The target is a DUF4031 domain-containing protein from Actinomycetes. The site on it brings together residues from helices and strands, along with a loop carrying a neighboring lysine, proline and phenylalanine.

Target sequence: MTVYVDNARIPARVGRHATTWSHLFADTQDELHAFAARLGLRRSWFQDPVKIGKPFKARPGSRAAENWHYDVTESKRAQAVRLGAVEVSWRDAVAIINARYQAGQGAESEMEKQA

The binder is a nanobody, numbered sequentially along its chain rather than by an antibody scheme.

Starting sequence: QVQLQESGGGVVGPGGSLRLACAFSGRTSSIDIMAWFRQTPGEERDFVAAISLEGGDTSYGDFVEGRFTITRDNAKNTVNLQMNFLKPEDTADYYCAALNWYFGFEYPDYWGQGTQVTVSS

This is the structural model for those sequences.
Amino acid sequence: MTVYVDNARIPARVGRHATTWSHLFADTQDELHAFAARLGLRRSWFQDPVKIGKPFKARPGSRAAENWHYDVTESKRAQAVRLGAVEVSWRDAVAIINARYQAGQGAESEMEKQA
Amino acid sequence: QVQLQESGGGVVGPGGSLRLACAFSGRTSSIDIMAWFRQTPGEERDFVAAISLEGGDTSYGDFVEGRFTITRDNAKNTVNLQMNFLKPEDTADYYCAALNWYFGFEYPDYWGQGTQVTVSS
Repeated sequence: MTVYVDNARIPARVGRHATTWSHLFADTQDELHAFAARLGLRRSWFQDPVKIGKPFKARPGSRAAENWHYDVTESKRAQAVRLGAVEVSWRDAVAIINARYQAGQGAESEMEKQA
Repeated sequence: QVQLQESGGGVVGPGGSLRLACAFSGRTSSIDIMAWFRQTPGEERDFVAAISLEGGDTSYGDFVEGRFTITRDNAKNTVNLQMNFLKPEDTADYYCAALNWYFGFEYPDYWGQGTQVTVSS
């Protein structure tokens, strides 16, 4: 069970002040939500690509659909690390999520063969 | 490491048509979505249209109202925006953008330099 926080630091605004967003994600959504609650993040801030998205929502089962996360400011990012989140590069985060997506594709293909 | 180049802008009368093109090159395997945005002076960029490169799914801004069509050229790394029934309010700089699924659809990784569309009234 692992919670991750990336190093993307995407430019953002909180009120009038410039800040950055990094992605906080985990091996499972349940672990992510529990960890986010410990950070004081609101559940409504959860970014679920199949339910929200611009320019469009991700299709269920797609690679983009696996990119569920919370956005964290630099302050919350530092707190997450202190609480045990593993720091990863955004390229490593992409690899983790892609591997999860591919593993699901393999399981789906085996079910199709049995049909 | 992706380069985007727009073309096809110009001046047209109300009700006219224009076709914009965006050629993209470089490390294109990192691109999941190609999009068009537009901007008028003093305003933020507005979303116009997007196409997923994997599945061909499309999305359009509300103001498009069925008048524009985004397509991908099968033979080239090119996306096109066919704009029909143009209105004076469509006058803007139009930008091509490339997006990665990881950074989400709100923060494009790469932008073209833009092409001006002017609809004279």

All structures and outcomes here are computed rather than measured, so real binding may differ. Each candidate is made from, and compared with, the best design so far, called the parent sequence.

What does W101S, in the binder's CDR3, do to predicted affinity?

Result: It is expected to reduce affinity and is dropped. Trp101 lies against the target's Arg63, Ala64, Asn67, Val94 and Ile97, and its backbone hydrogen-bonds to Asn67. Serine yields no reliable pose, probably because it is too small to cover that surface.

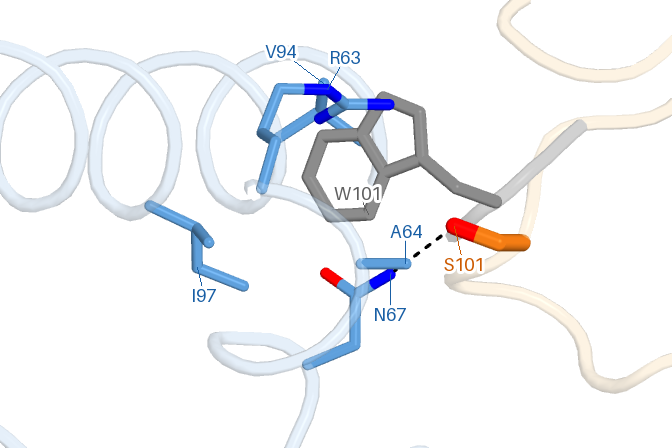
W101S, with the old side chain in gray, the new one in orange, and target residues Arg63, Ala64, Asn67, Val94 and Ile97 in blue. In every panel, a dashed line is a polar contact in that particular model; the text follows the consensus of the predictions, so the two can differ.

How does F105Y, which adds a hydroxyl to a CDR3 ring, fare?

Result: Predicted affinity is about the same, so the parent sequence stays. Phe105 rests on the target's Lys54 and Pro55. Tyrosine keeps both contacts and also reaches Phe56, with no evident benefit.

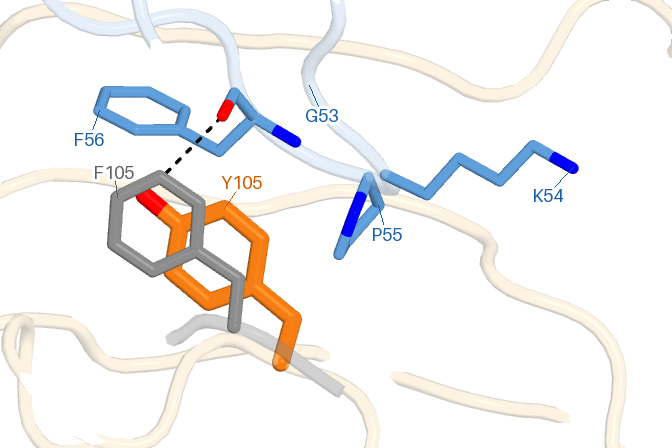
F105Y beside target residues Gly53, Lys54, Pro55 and Phe56.

What follows from S52T in CDR2?

Result: The change is computed to be neutral and is not kept. Threonine meets the target's Phe56 as serine does. Elsewhere, binder Tyr102 stops packing against target Asp6, and binder Tyr107 against target Pro11, at no apparent cost.

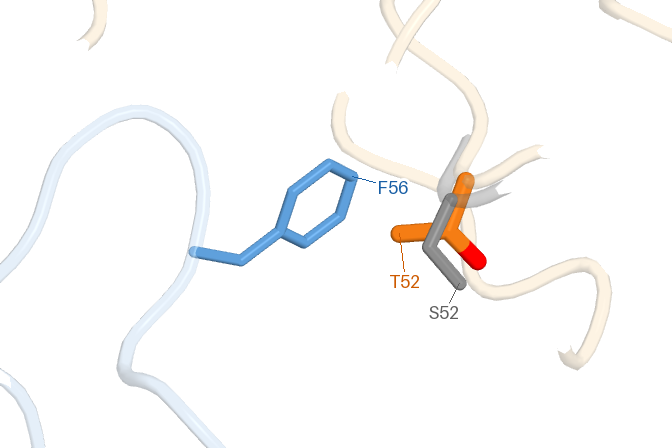
S52T beside target Phe56.

How does S52I, a nonpolar choice at the same position, compare?

Result: Little difference in affinity is expected, and Ser52 remains. Isoleucine also touches the target's Phe56, while binder Tyr102 again loses its packing with target Asp6. Extra hydrophobic bulk here seems to add little.

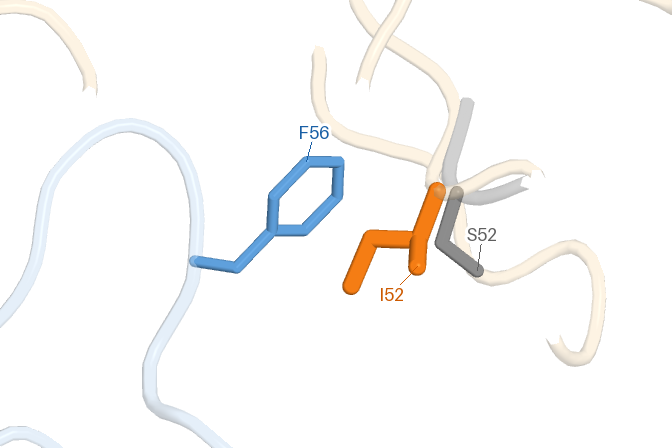
S52I beside target Phe56.

What happens when Y102H and Y107L are made together in CDR3?

Result: This candidate is a poorer predicted binder and is set aside. Tyr102 hydrogen-bonds to the target's Asp6 and His23 and, through its backbone, to Asn67, while nestling against Trp90, Ala93, Val94 and Ile97. Binder Tyr107 covers target Ile10 and Pro11. With both replaced, the binder cannot be placed with confidence, and this candidate alone cannot show which change is responsible.

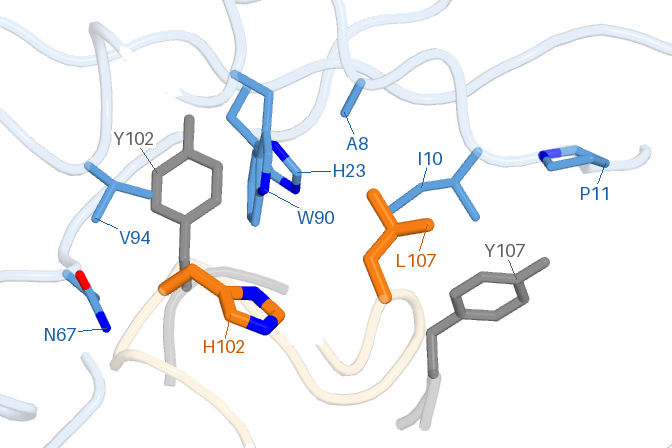
Y102H and Y107L among target residues Ala8, Ile10, Pro11, His23, Asn67, Trp90 and Val94.

What is the effect of E54D in CDR2 combined with Y107S in CDR3?

Result: The pair leaves predicted affinity roughly level and is not carried forward. Neither acid at binder position 54 makes lasting contact. Ser107 retains target Ile10 but gives up Pro11, and binder Tyr102 loses its packing with target Asp6. The ring at 107 appears dispensable.

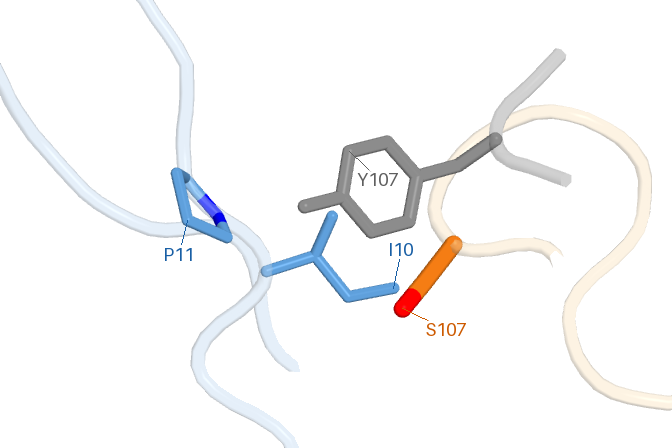
Y107S beside target residues Ile10 and Pro11.

What does Y102H do on its own?

Result: It is computed to be strongly unfavorable, so Tyr102 stays. No dependable pose remains, even with binder Tyr107 intact. Histidine is smaller and more polar than tyrosine, and may be a poor match for the nonpolar surface of target Trp90, Ala93, Val94 and Ile97.

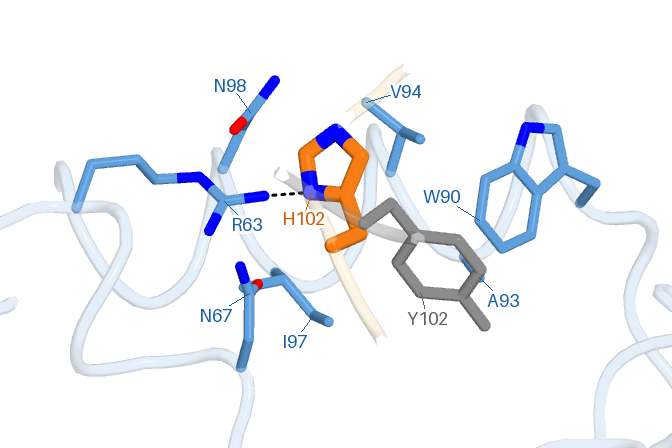
Y102H with target residues Arg63, Asn67, Trp90, Ala93, Val94, Ile97 and Asn98.

How does the neighboring CDR3 change F103Y turn out?

Result: The candidate is a comparable predicted binder, and the parent sequence is retained. Either ring sits against the target's Ala8, Ile10 and Trp90, which suggests that the hydroxyl is simply tolerated. Binder Asp57 gains contact with target Arg59, without a clear advantage.

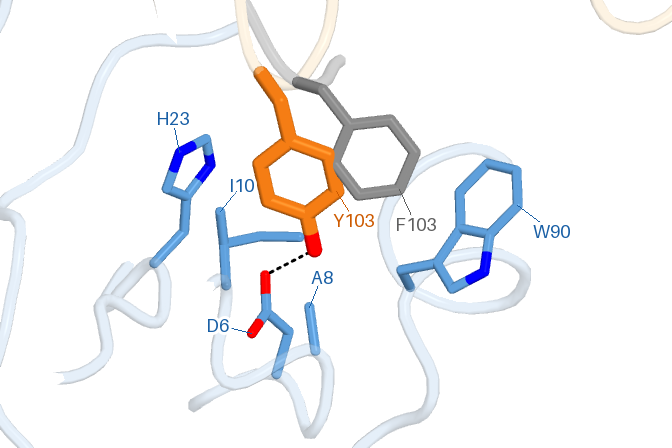
F103Y with target residues Asp6, Ala8, Ile10, His23 and Trp90.

What comes of pairing Y102F with F105I in CDR3?

Result: Affinity is expected to stay about the same, and neither change is kept. Phe102 lacks the hydrogen bonds of tyrosine and lies against target His23, Asn67, His69 and Ile97, while binder Ile105 only grazes target Lys54 and Pro55.

The pose also shifts. Binder Asp32, Glu54 and Trp101 pick up target Ala64, Ser62 and Pro49, respectively. Target Pro55 loses its contact with binder Ala50 and its backbone hydrogen bond to binder Ser59, and Trp101 leaves target Arg63. Gains may offset losses, so this does not show that either change is harmless alone.

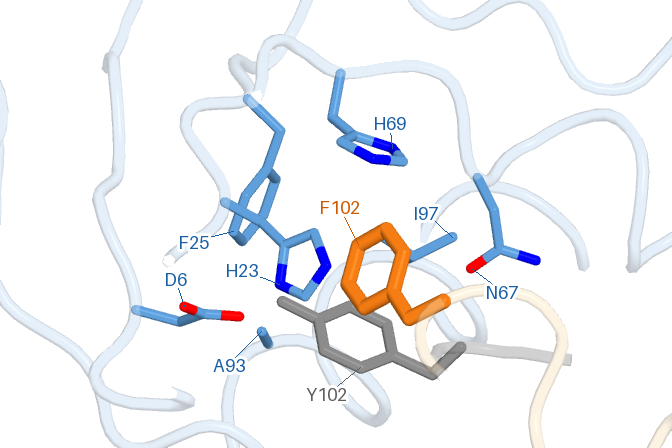
Y102F with target residues Asp6, His23, Phe25, Asn67, His69, Ala93 and Ile97.

How does W101Y, exchanging one CDR3 aromatic for another, perform?

Result: A large reduction in affinity is expected, and the change is discarded. The pose built around tryptophan gives way to an uncertain one. A single ring may be unable to span from the target's Arg63 and Ala64 to Val94 and Ile97.

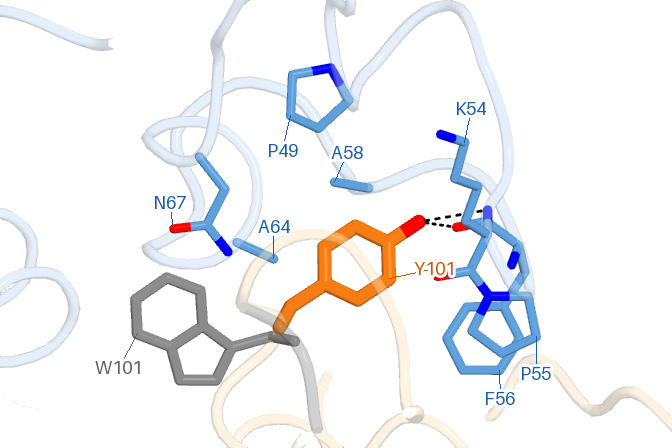
W101Y with target residues Pro49, Lys54, Pro55, Phe56, Ala58, Ala64 and Asn67.

And what of W101L, with an aliphatic side chain there?

Result: This is a much poorer predicted binder, so Trp101 is retained. Leucine, like serine and tyrosine, gives no trustworthy pose. Hydrophobicity alone seems insufficient, and the broad indole is probably what suits this helical surface.

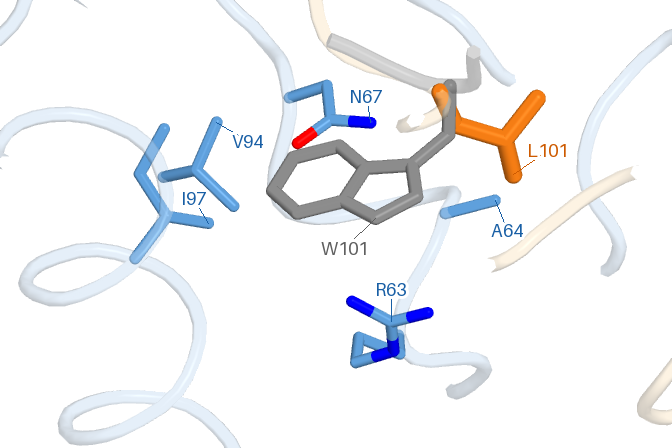
W101L with target residues Arg63, Ala64, Asn67, Val94 and Ile97.

What do S52F in CDR2 and Y102S in CDR3 do together?

Result: The combination is computed to be highly unfavorable and is dropped. The binder has no settled placement, leaving it unclear whether Phe52 could meet target Phe56 as serine does. Loss of the Tyr102 ring is a plausible cause given Y102H, but the two changes are not separated.

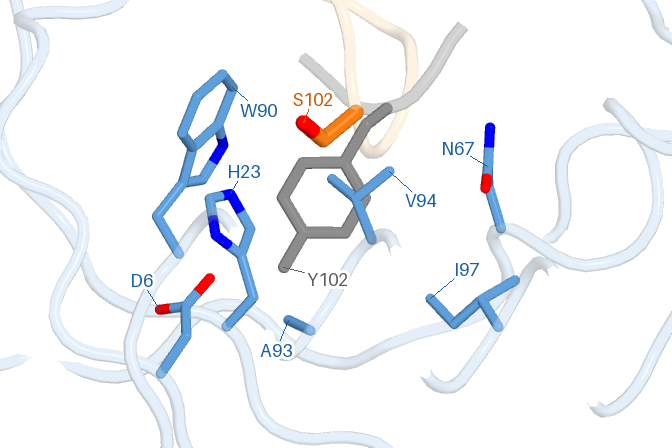
Y102S with target residues Asp6, His23, Asn67, Trp90, Ala93, Val94 and Ile97.

How does the CDR2 pair A50N and S52L fare?

Result: It is expected to reduce affinity, and the parent sequence stands. Ala50 and Ser52 touch the target's Pro55 and Phe56, respectively, whereas the candidate has no reliable pose. Since isoleucine is tolerated at 52, the larger, polar Asn50 facing proline may be the difficulty, though Leu52 cannot be excluded.

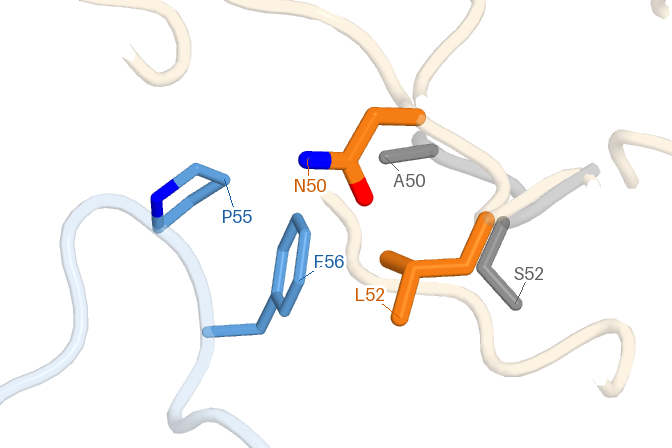
A50N and S52L beside target residues Pro55 and Phe56.

What happens when D57L in CDR2 accompanies Y102H?

Result: The candidate is a far poorer predicted binder and is not kept. Asp57 only brushes the target's Phe56 and Arg59, while binder Tyr102 is extensively engaged. The pose becomes uncertain, as with Y102H alone, so little can be learned about Leu57.

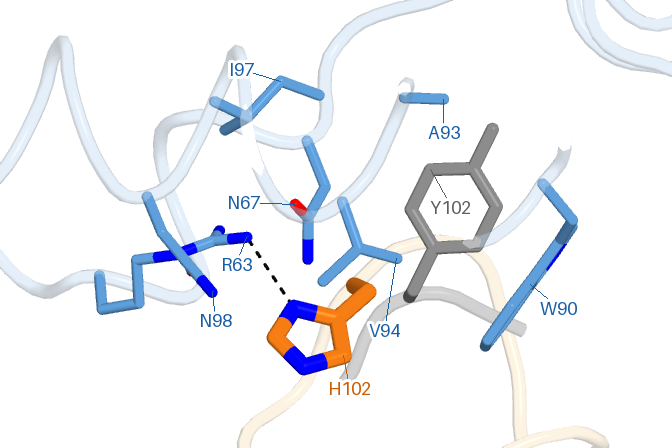
Y102H among target residues Arg63, Asn67, Trp90, Ala93, Val94, Ile97 and Asn98.

What is the effect of F105L in CDR3?

Result: It is expected to enhance affinity and enters the parent sequence. Leucine keeps the contacts of phenylalanine with target Lys54 and Pro55, and binder Leu99 now reaches Pro55 too. Binder Tyr102 and Tyr107 lose their packing with target Asp6 and Pro11, respectively. Leucine may fit this loop more closely than either aromatic ring. Its shape could matter as well, since isoleucine makes only marginal contact, albeit alongside Y102F.

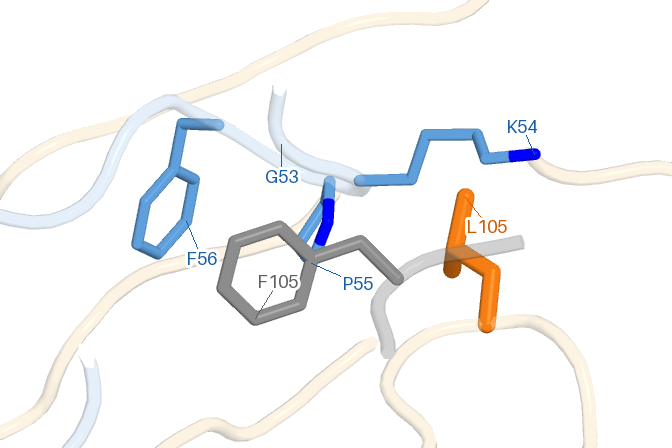
F105L beside target residues Gly53, Lys54, Pro55 and Phe56.

How does G55Y in CDR2 compare with this parent sequence?

Result: The candidate is a better predicted binder, and Tyr55 is carried forward with Leu105. Binder Gly55 scarcely reaches the target's Arg59, whereas tyrosine packs against it. An aromatic ring offers a broad face to arginine's long side chain and flat charged group, which may explain the gain.

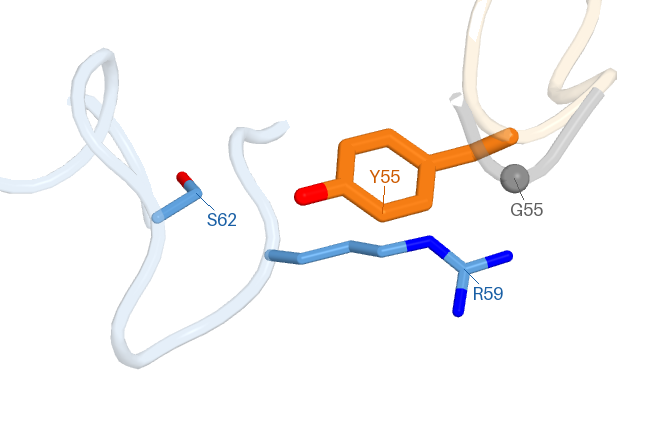
G55Y beside target residues Arg59 and Ser62.

What follows from S52D in CDR2 together with D109L in CDR3?

Result: The pair is computed to be favorable, and both changes are kept. Asp52 touches target Phe56 as serine does, so its contacts explain little. Binder Asp109 has no stable partner, but Leu109 rests on target Trp90, a suitable nonpolar match. Binder Leu105 also gains a hydrogen bond between its backbone and that of target Lys54. Neither change is tested alone, so neither can take the credit.

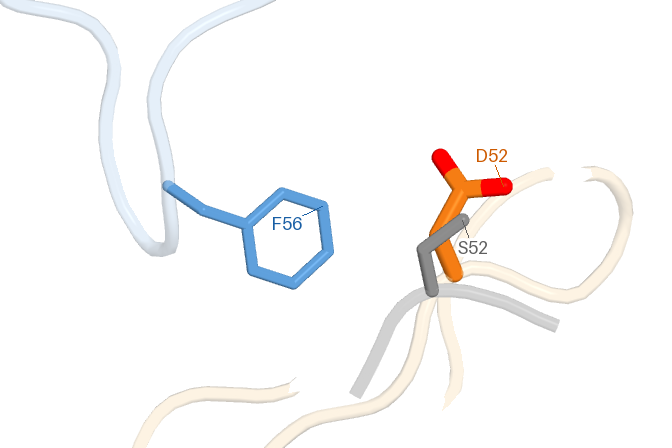
S52D beside target Phe56.

The best design overall carries S52D, G55Y, F105L and D109L. It is a far better predicted binder than the starting nanobody, and its interface is modelled with confidence.

Final sequence: QVQLQESGGGVVGPGGSLRLACAFSGRTSSIDIMAWFRQTPGEERDFVAAIDLEYGDTSYGDFVEGRFTITRDNAKNTVNLQMNFLKPEDTADYYCAALNWYFGLEYPLYWGQGTQVTVSS

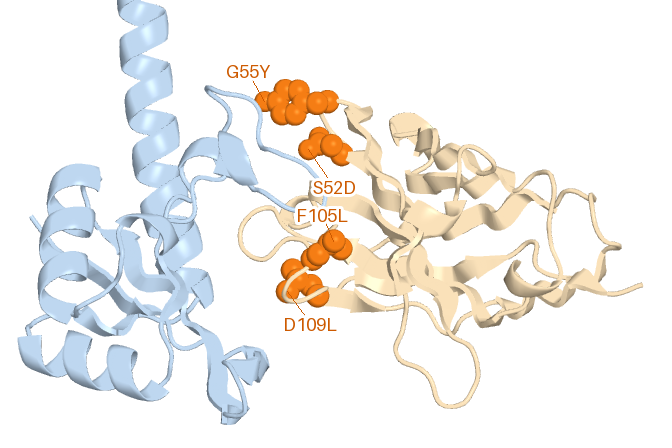
The whole final complex, with the target in pale blue, the binder in pale orange and the side chains that differ from the start as orange spheres.

Against this target, the predictions favor an aromatic core in CDR3. Position 101 calls for tryptophan, bridging the target's Arg63, Ala64 and Asn67 to Val94 and Ile97. Position 102 suits tyrosine, which combines nonpolar packing with hydrogen bonds to target Asp6 and His23, although phenylalanine is tolerated alongside F105I in a shifted pose. Either phenylalanine or tyrosine serves at 103, over target Ala8, Ile10 and Trp90, while 107 seems not to need a ring.

Around that core, the predictions favor close packing on the target's Lys54, Pro55 and Phe56 loop, with leucine at binder position 105 supported by Ile33, Phe47, Ala50, Ser59 and Leu99. They also favor tyrosine at binder position 55, against target Arg59 and Ser62, and Asp52 and Leu109 as a pair. In the final model, binder Asp57 forms a salt bridge with target Arg59, and binder Glu106 hydrogen-bonds to target His23 while lying near the like charge of Asp71, a possible liability that is untested.

The predictions argue against smaller side chains at 101, histidine at 102, and the combinations S52F with Y102S and A50N with S52L.